Student: The target is the ATP-dependent Clp protease ATP-binding subunit ClpC, a putative assignment from Dictyoglomus, and this may be just one domain. The site mixes an exposed strand edge, loops and helices, with greasy side chains lying among charged ones. How does a binder cover the nonpolar parts while satisfying the polar groups beside them?

Target sequence: MKTLKFRSESIISSAEELVLSFSSPSMDAEHLLLSIINDKNNGACKILKKIGIDLGRIKAELERELKAQKTNQYDLSPISQKVFKILDYAQSFAKEMGKEIIDAEHLLLGILKESTSFASKLLLDNGVSIEKVLKEIKS

Starting minibinder, 88 residues: MKKKKKKVKDYNVVALINEETGEQNVFAIKEENGTTYKLGIDLNTGFIYVMIKTKDELRLIPPDEKEAMELLGITQEEYDEILSVPNL

Tutor: The starting design pairs its sixth strand with the target's backbone at L4 and F6, and lays its sheet against target L76, P78, I79 and F84. All structures here are computed, and every effect on binding is a judgement drawn from a predicted interface, not a measurement.

Student: What do L58W and I61D, both in the binder's sixth strand, do to the starting design?

Tutor: They give a large predicted loss. W58 keeps the backbone bond to target F6 and spreads onto S13 and E16, while binder M51 and K53 lose their contacts with those residues. D61 hydrogen-bonds to target T3 but leaves target M1. Crowding by tryptophan or lost nonpolar cover could be responsible, and the pair is dropped.

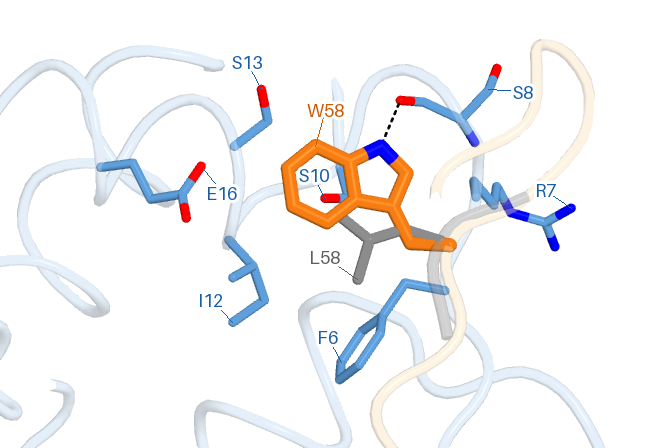
L58W near target F6, I12, S13 and E16, with the old side chain gray, the new one orange and target residues blue. Dashes in these pictures mark polar contacts in a single prediction; the text counts only contacts that most of the models share.

Student: And the loop replacements M1L and P62R?

Tutor: Predicted binding is stronger, and this becomes the best design so far. Binder L1 rests on target Y74 as methionine does. Proline 62 only grazes target K2, whereas arginine makes a backbone hydrogen bond with it, lies against K2 and F84, and forms a salt bridge with D88. Unlike proline, it has a backbone NH to offer, and the new contacts may outweigh K2's nearby positive charge, though neither replacement is tested alone.

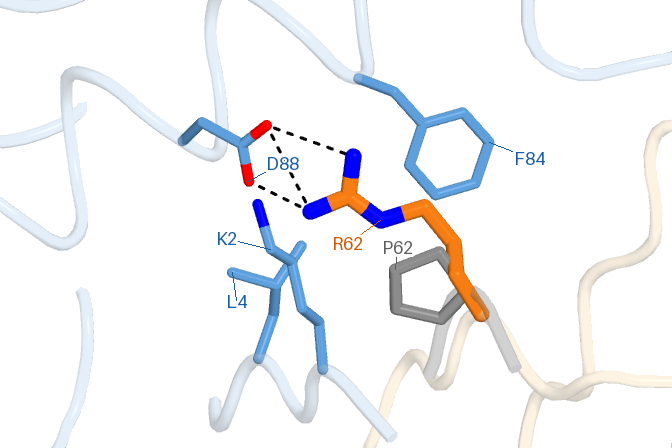
P62R with target K2, L4, F84 and D88.

Student: Building on that, what about K53H in the fifth strand with L58V?

Tutor: The pair is predicted to be neutral and is not kept. H53 retains the bond to the backbone of target S8 but loses the one to S13. V58 still pairs with target F6, touching S8 instead of I12. Those lost side-chain contacts appear dispensable.

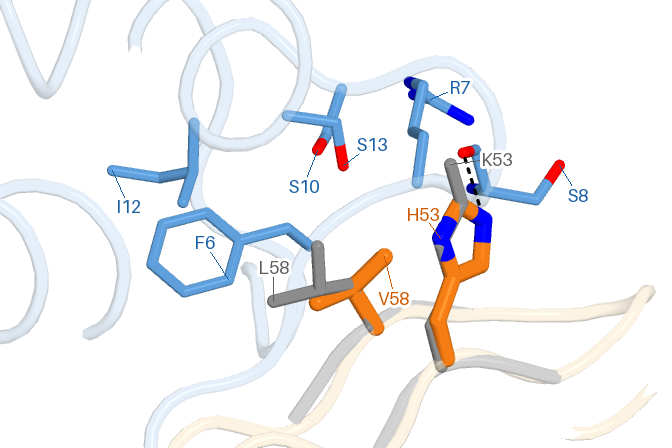
L58V and K53H with target F6, S8, I12 and S13.

Student: How do K55S in a loop and E67D in the helix fare?

Tutor: Predicted binding hardly moves, so neither stays. Binder residue 55 bonds to target S8 through its backbone, which serine does equally well, and the shorter D67 still reaches target M1.

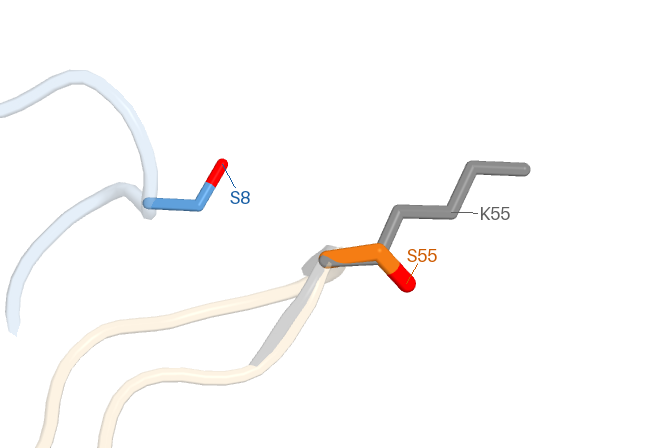
K55S beside target S8.

Student: What does F47M do in the fifth strand?

Tutor: There is no clear predicted change, and F47 stays. Methionine takes over the ring's contact with target F84, suggesting that aromatic character is optional here.

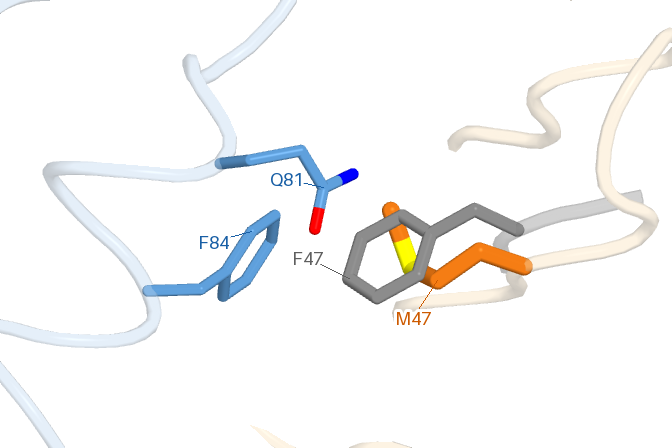
F47M with target Q81 and F84.

Student: What about L1F with the loop replacement E57D?

Tutor: This variant is predicted to be neutral and is set aside. Binder F1 meets target Y74 just as leucine does, and either acid at 57 only skims the target from K5 to S8.

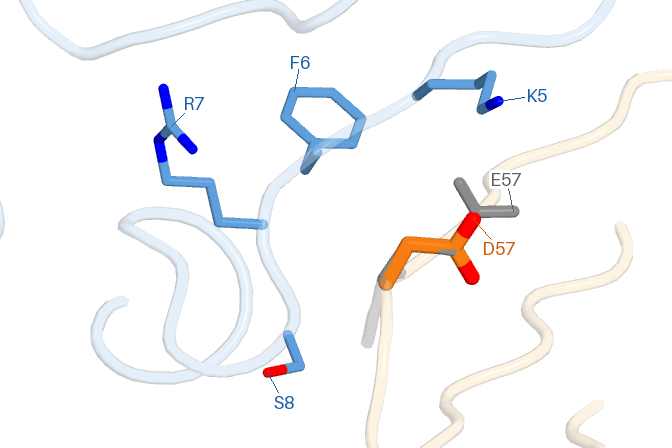
E57D near target K5, F6, R7 and S8.

Student: And E57Q alone?

Tutor: Predicted binding is about the same, so E57 remains. Glutamine brushes the same stretch. Although target K5 and R7 are positive, the binder's negative charge apparently earns little there.

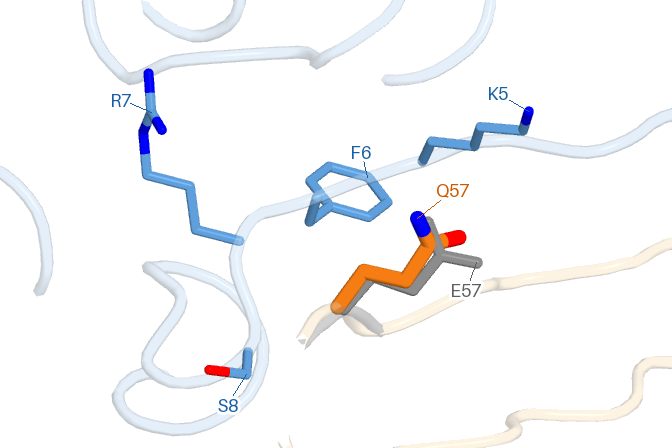
E57Q near target K5, F6, R7 and S8.

Student: What comes of D56Y, in the same loop, with E67W?

Tutor: Neither a gain nor a loss is predicted, and both are left behind. Y56, like aspartate, hardly reaches target S8. W67 gives up target M1 for a glancing touch on T3, and binder I61 also loses M1. Neither large ring finds a surface to settle on.

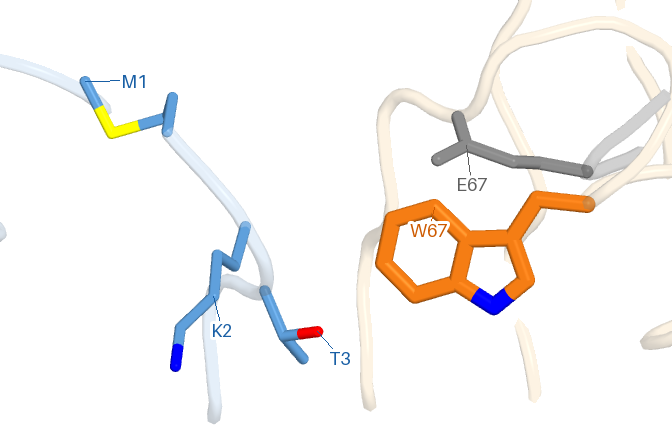
E67W near target M1, K2 and T3.

Student: How about F47V?

Tutor: It is predicted to be neutral and is not adopted. Valine falls short of target F84 and just grazes Q81. Binder Y49 and L60 also cover F84, which may be why this contact can be spared.

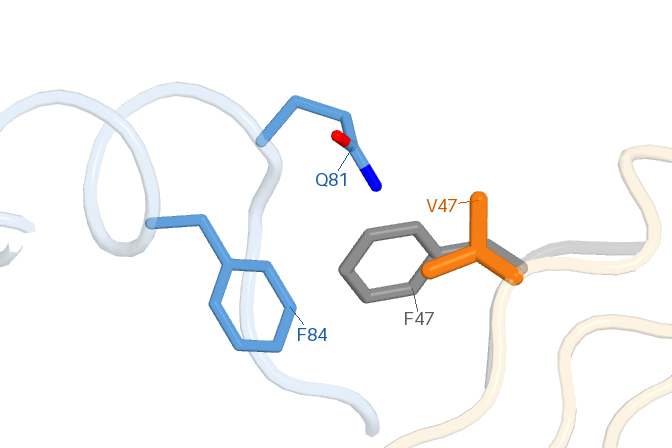
F47V with target Q81 and F84.

Student: What happens with K53S and R62L?

Tutor: Predicted binding holds roughly level, and the best design so far stands. S53 has no lasting target contact. L62 loses the salt bridge to target D88 but keeps the backbone bond to K2 and the packing against K2 and F84, while binder P63 picks up target M1. So the salt bridge seems unnecessary, at least in this combination.

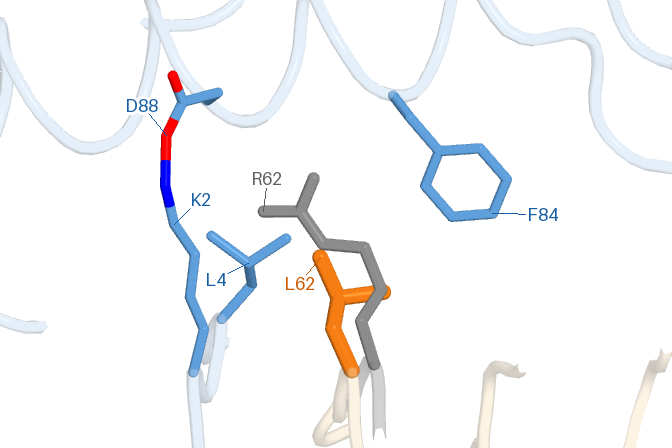
R62L with target K2, L4, F84 and D88.

Student: What does L16Q do in the second strand?

Tutor: It is predicted to stabilize the complex, and joins M1L and P62R in the best design so far. Leucine touches target L76; glutamine lies against Y74 and hydrogen-bonds to the backbone of D75 and L76. Binder K3 also gains a bond to the backbone of target Q73, and binder K5 a salt bridge with D75. Engaging more of this loop plausibly explains the gain.

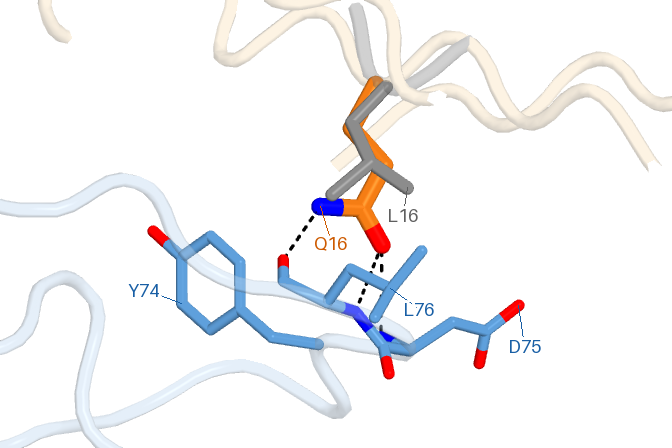
L16Q with target Y74, D75 and L76.

Student: From there, what about K5L in the first strand with R62Y?

Tutor: Predicted binding is weaker, so both are dropped. Binder L5 cannot form the salt bridge with target D75, and binder K3 and Q16 lose some of their hold on that loop. Y62 keeps its contacts with target K2 and F84 and adds L4, but loses D88. Since the variant with L62 manages without D88, I suspect the loosened loop, without being able to separate the replacements.

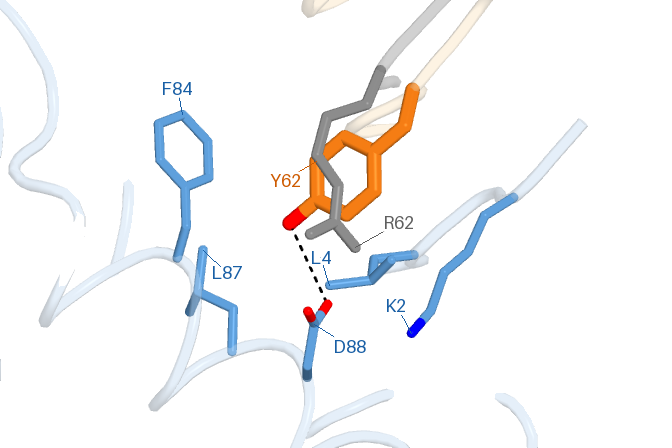
R62Y with target K2, L4, F84, L87 and D88.

Student: And R62G with L71F in the helix?

Tutor: They are predicted to be strongly deleterious and are discarded. G62 keeps the backbone bond to target K2 but has no side chain for K2, F84 or D88. Residue 71 is marginal either way, brushing target M1 before and T3 after, and binder I61 loses T3. New contacts with target Y74 and Q81 do not compensate. Lost packing and glycine's flexibility are plausible causes, though F71 may contribute.

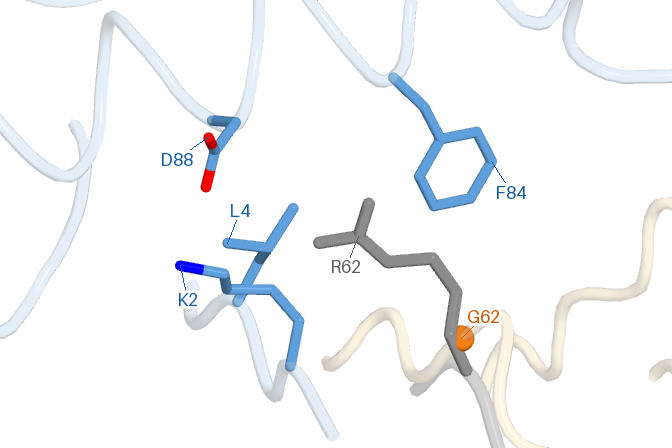
R62G with target K2, L4, F84 and D88.

Student: What is the effect of L60R in the sixth strand?

Tutor: The predicted loss is large, and L60 stays. Leucine pairs with the backbone of target L4 and nestles among L4, I79 and F84. With arginine, the binder cannot be placed reliably, so there are no new contacts to read. A long, charged side chain probably cannot fit into that greasy cluster.

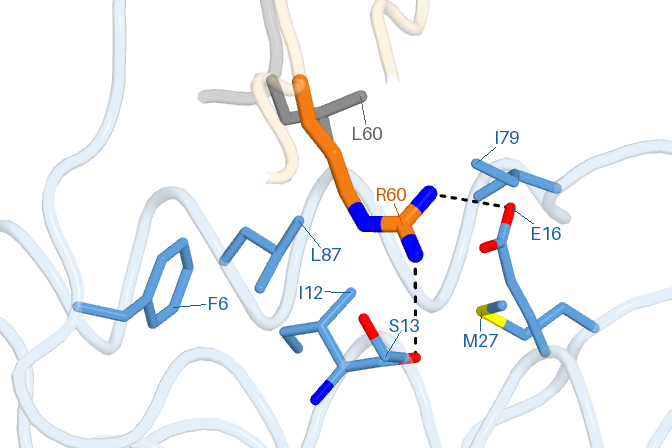
L60R with target F6, I12, S13, E16, M27, I79 and L87.

Student: How do K55E and R62H turn out?

Tutor: Together they are predicted to destabilize the complex, so neither is kept. E55 preserves the backbone bond to target S8. H62 makes only slight contact with target K2, losing the backbone bond, the packing and the salt bridge. That points toward position 62, although the charge reversal at 55 could also matter.

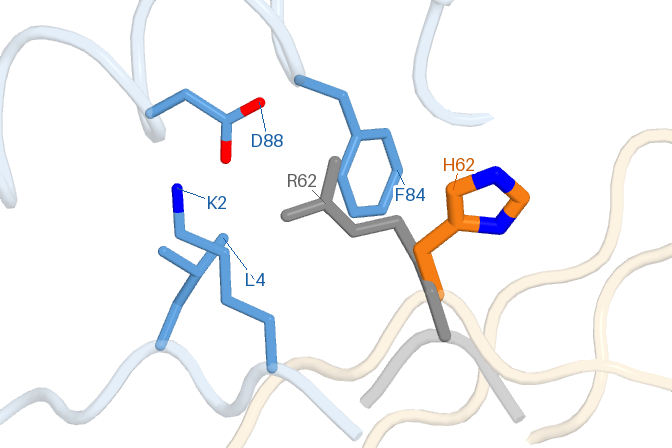
R62H with target K2, L4, F84 and D88.

Student: What about Y49L in the fifth strand?

Tutor: Predicted binding is much weaker, and tyrosine is retained. Leucine still touches target I79 and F84, but the binder shifts. It gains contacts with target S77, I79 and Q81, while binder L1 loses N72 and Y74 and binder K3 loses its bond to Q73. The broad ring may set how the whole sheet sits.

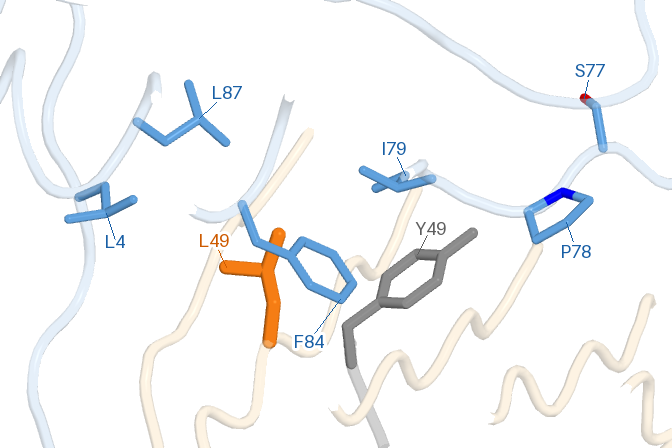
Y49L with target L4, S77, P78, I79, F84 and L87.

Student: What does Q16M do?

Tutor: It is predicted to be neutral, so Q16 stays. Methionine lies against target Y74 and D75 without glutamine's hydrogen bonds. Both side chains reach Y74, unlike the original leucine, so reach may matter more than those bonds.

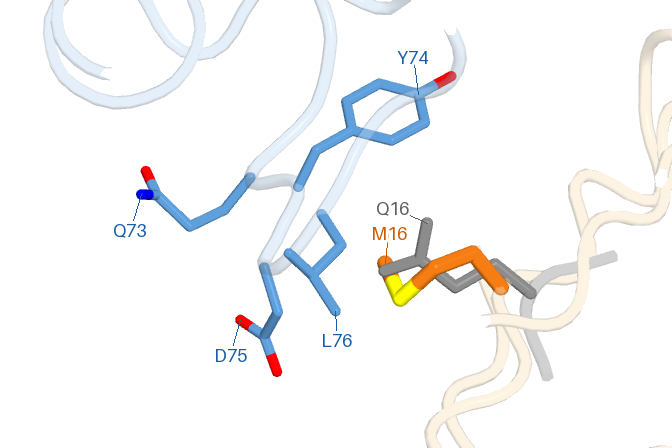
Q16M with target Q73, Y74, D75 and L76.

Student: And E57R?

Tutor: It brings a predicted loss and is not carried forward. Arginine trades the light touch along target K5 to S8 for contact with I101. Binder T54 gains a backbone bond to target S8, and binder L1 loses N72. The contacts give no clear cause, but repulsion from target K5 and R7 would fit the tolerance for aspartate and glutamine.

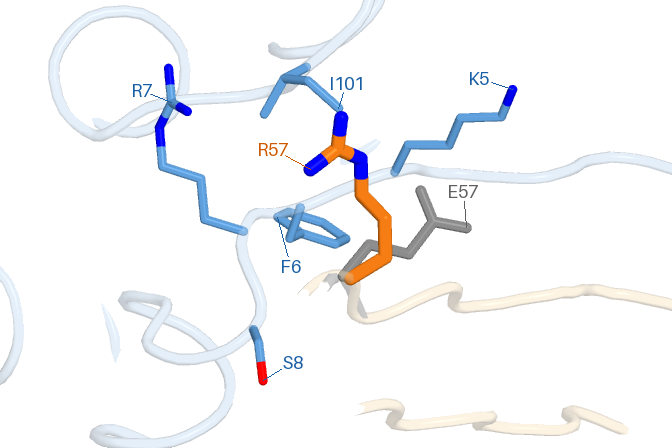
E57R with target K5, F6, R7, S8 and I101.

Student: What about I61M?

Tutor: Predicted binding is essentially unchanged, and I61 remains. Methionine covers target M1 and T3 as isoleucine does. Binder R62 loses its backbone bond and packing with target K2, perhaps offset as binder K53 gains a salt bridge with E9 and P63 meets target M1.

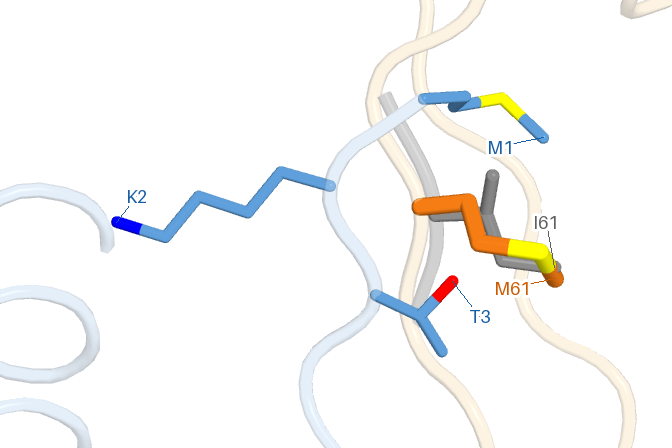
I61M with target M1, K2 and T3.

Student: Which design is best overall?

Tutor: The one carrying M1L, L16Q and P62R. Its predicted binding is much stronger than the starting design's, and its interface is modelled with confidence.

Final sequence: LKKKKKKVKDYNVVAQINEETGEQNVFAIKEENGTTYKLGIDLNTGFIYVMIKTKDELRLIRPDEKEAMELLGITQEEYDEILSVPNL

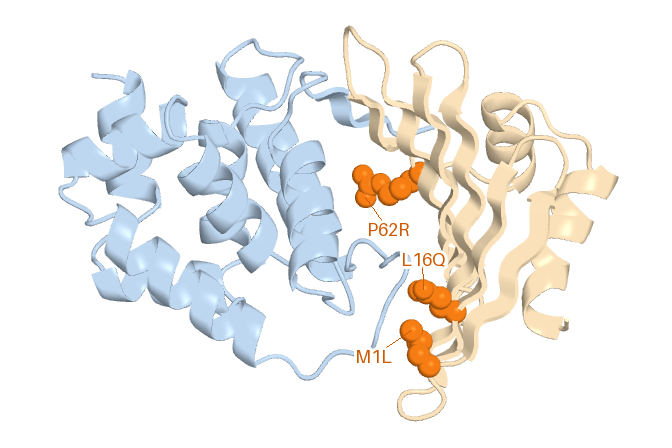
The final complex, with the target pale blue, the binder pale orange and side chains that differ from the start as orange spheres.

Student: So what does this target want from a binder?

Tutor: The predictions favor a strand paired with the target's backbone at L4 and F6, and nonpolar cover over L4, I79 and F84. Binder L60 and Y49 appear to carry that core, with leucine suiting 60 and the aromatic ring suiting 49. Position 62 does well with arginine or leucine lying against target F84, and 61 with isoleucine or methionine over target M1 and T3.

At the target loop from Q73 to L76, they favor a long, unbranched glutamine or methionine at binder 16, and probably a lysine at binder 5 facing D75. Binder positions 1, 47, 53, 55, 56 and 67 tolerate some variety.

They disfavor arginine at 60 or 57 and leucine at 49. Tryptophan at 58, aspartate at 61, leucine at 5, and glycine, histidine or tyrosine at 62 also deserve caution, as do E55 and F71, but each appears only in a paired replacement, so its share of the predicted loss is uncertain.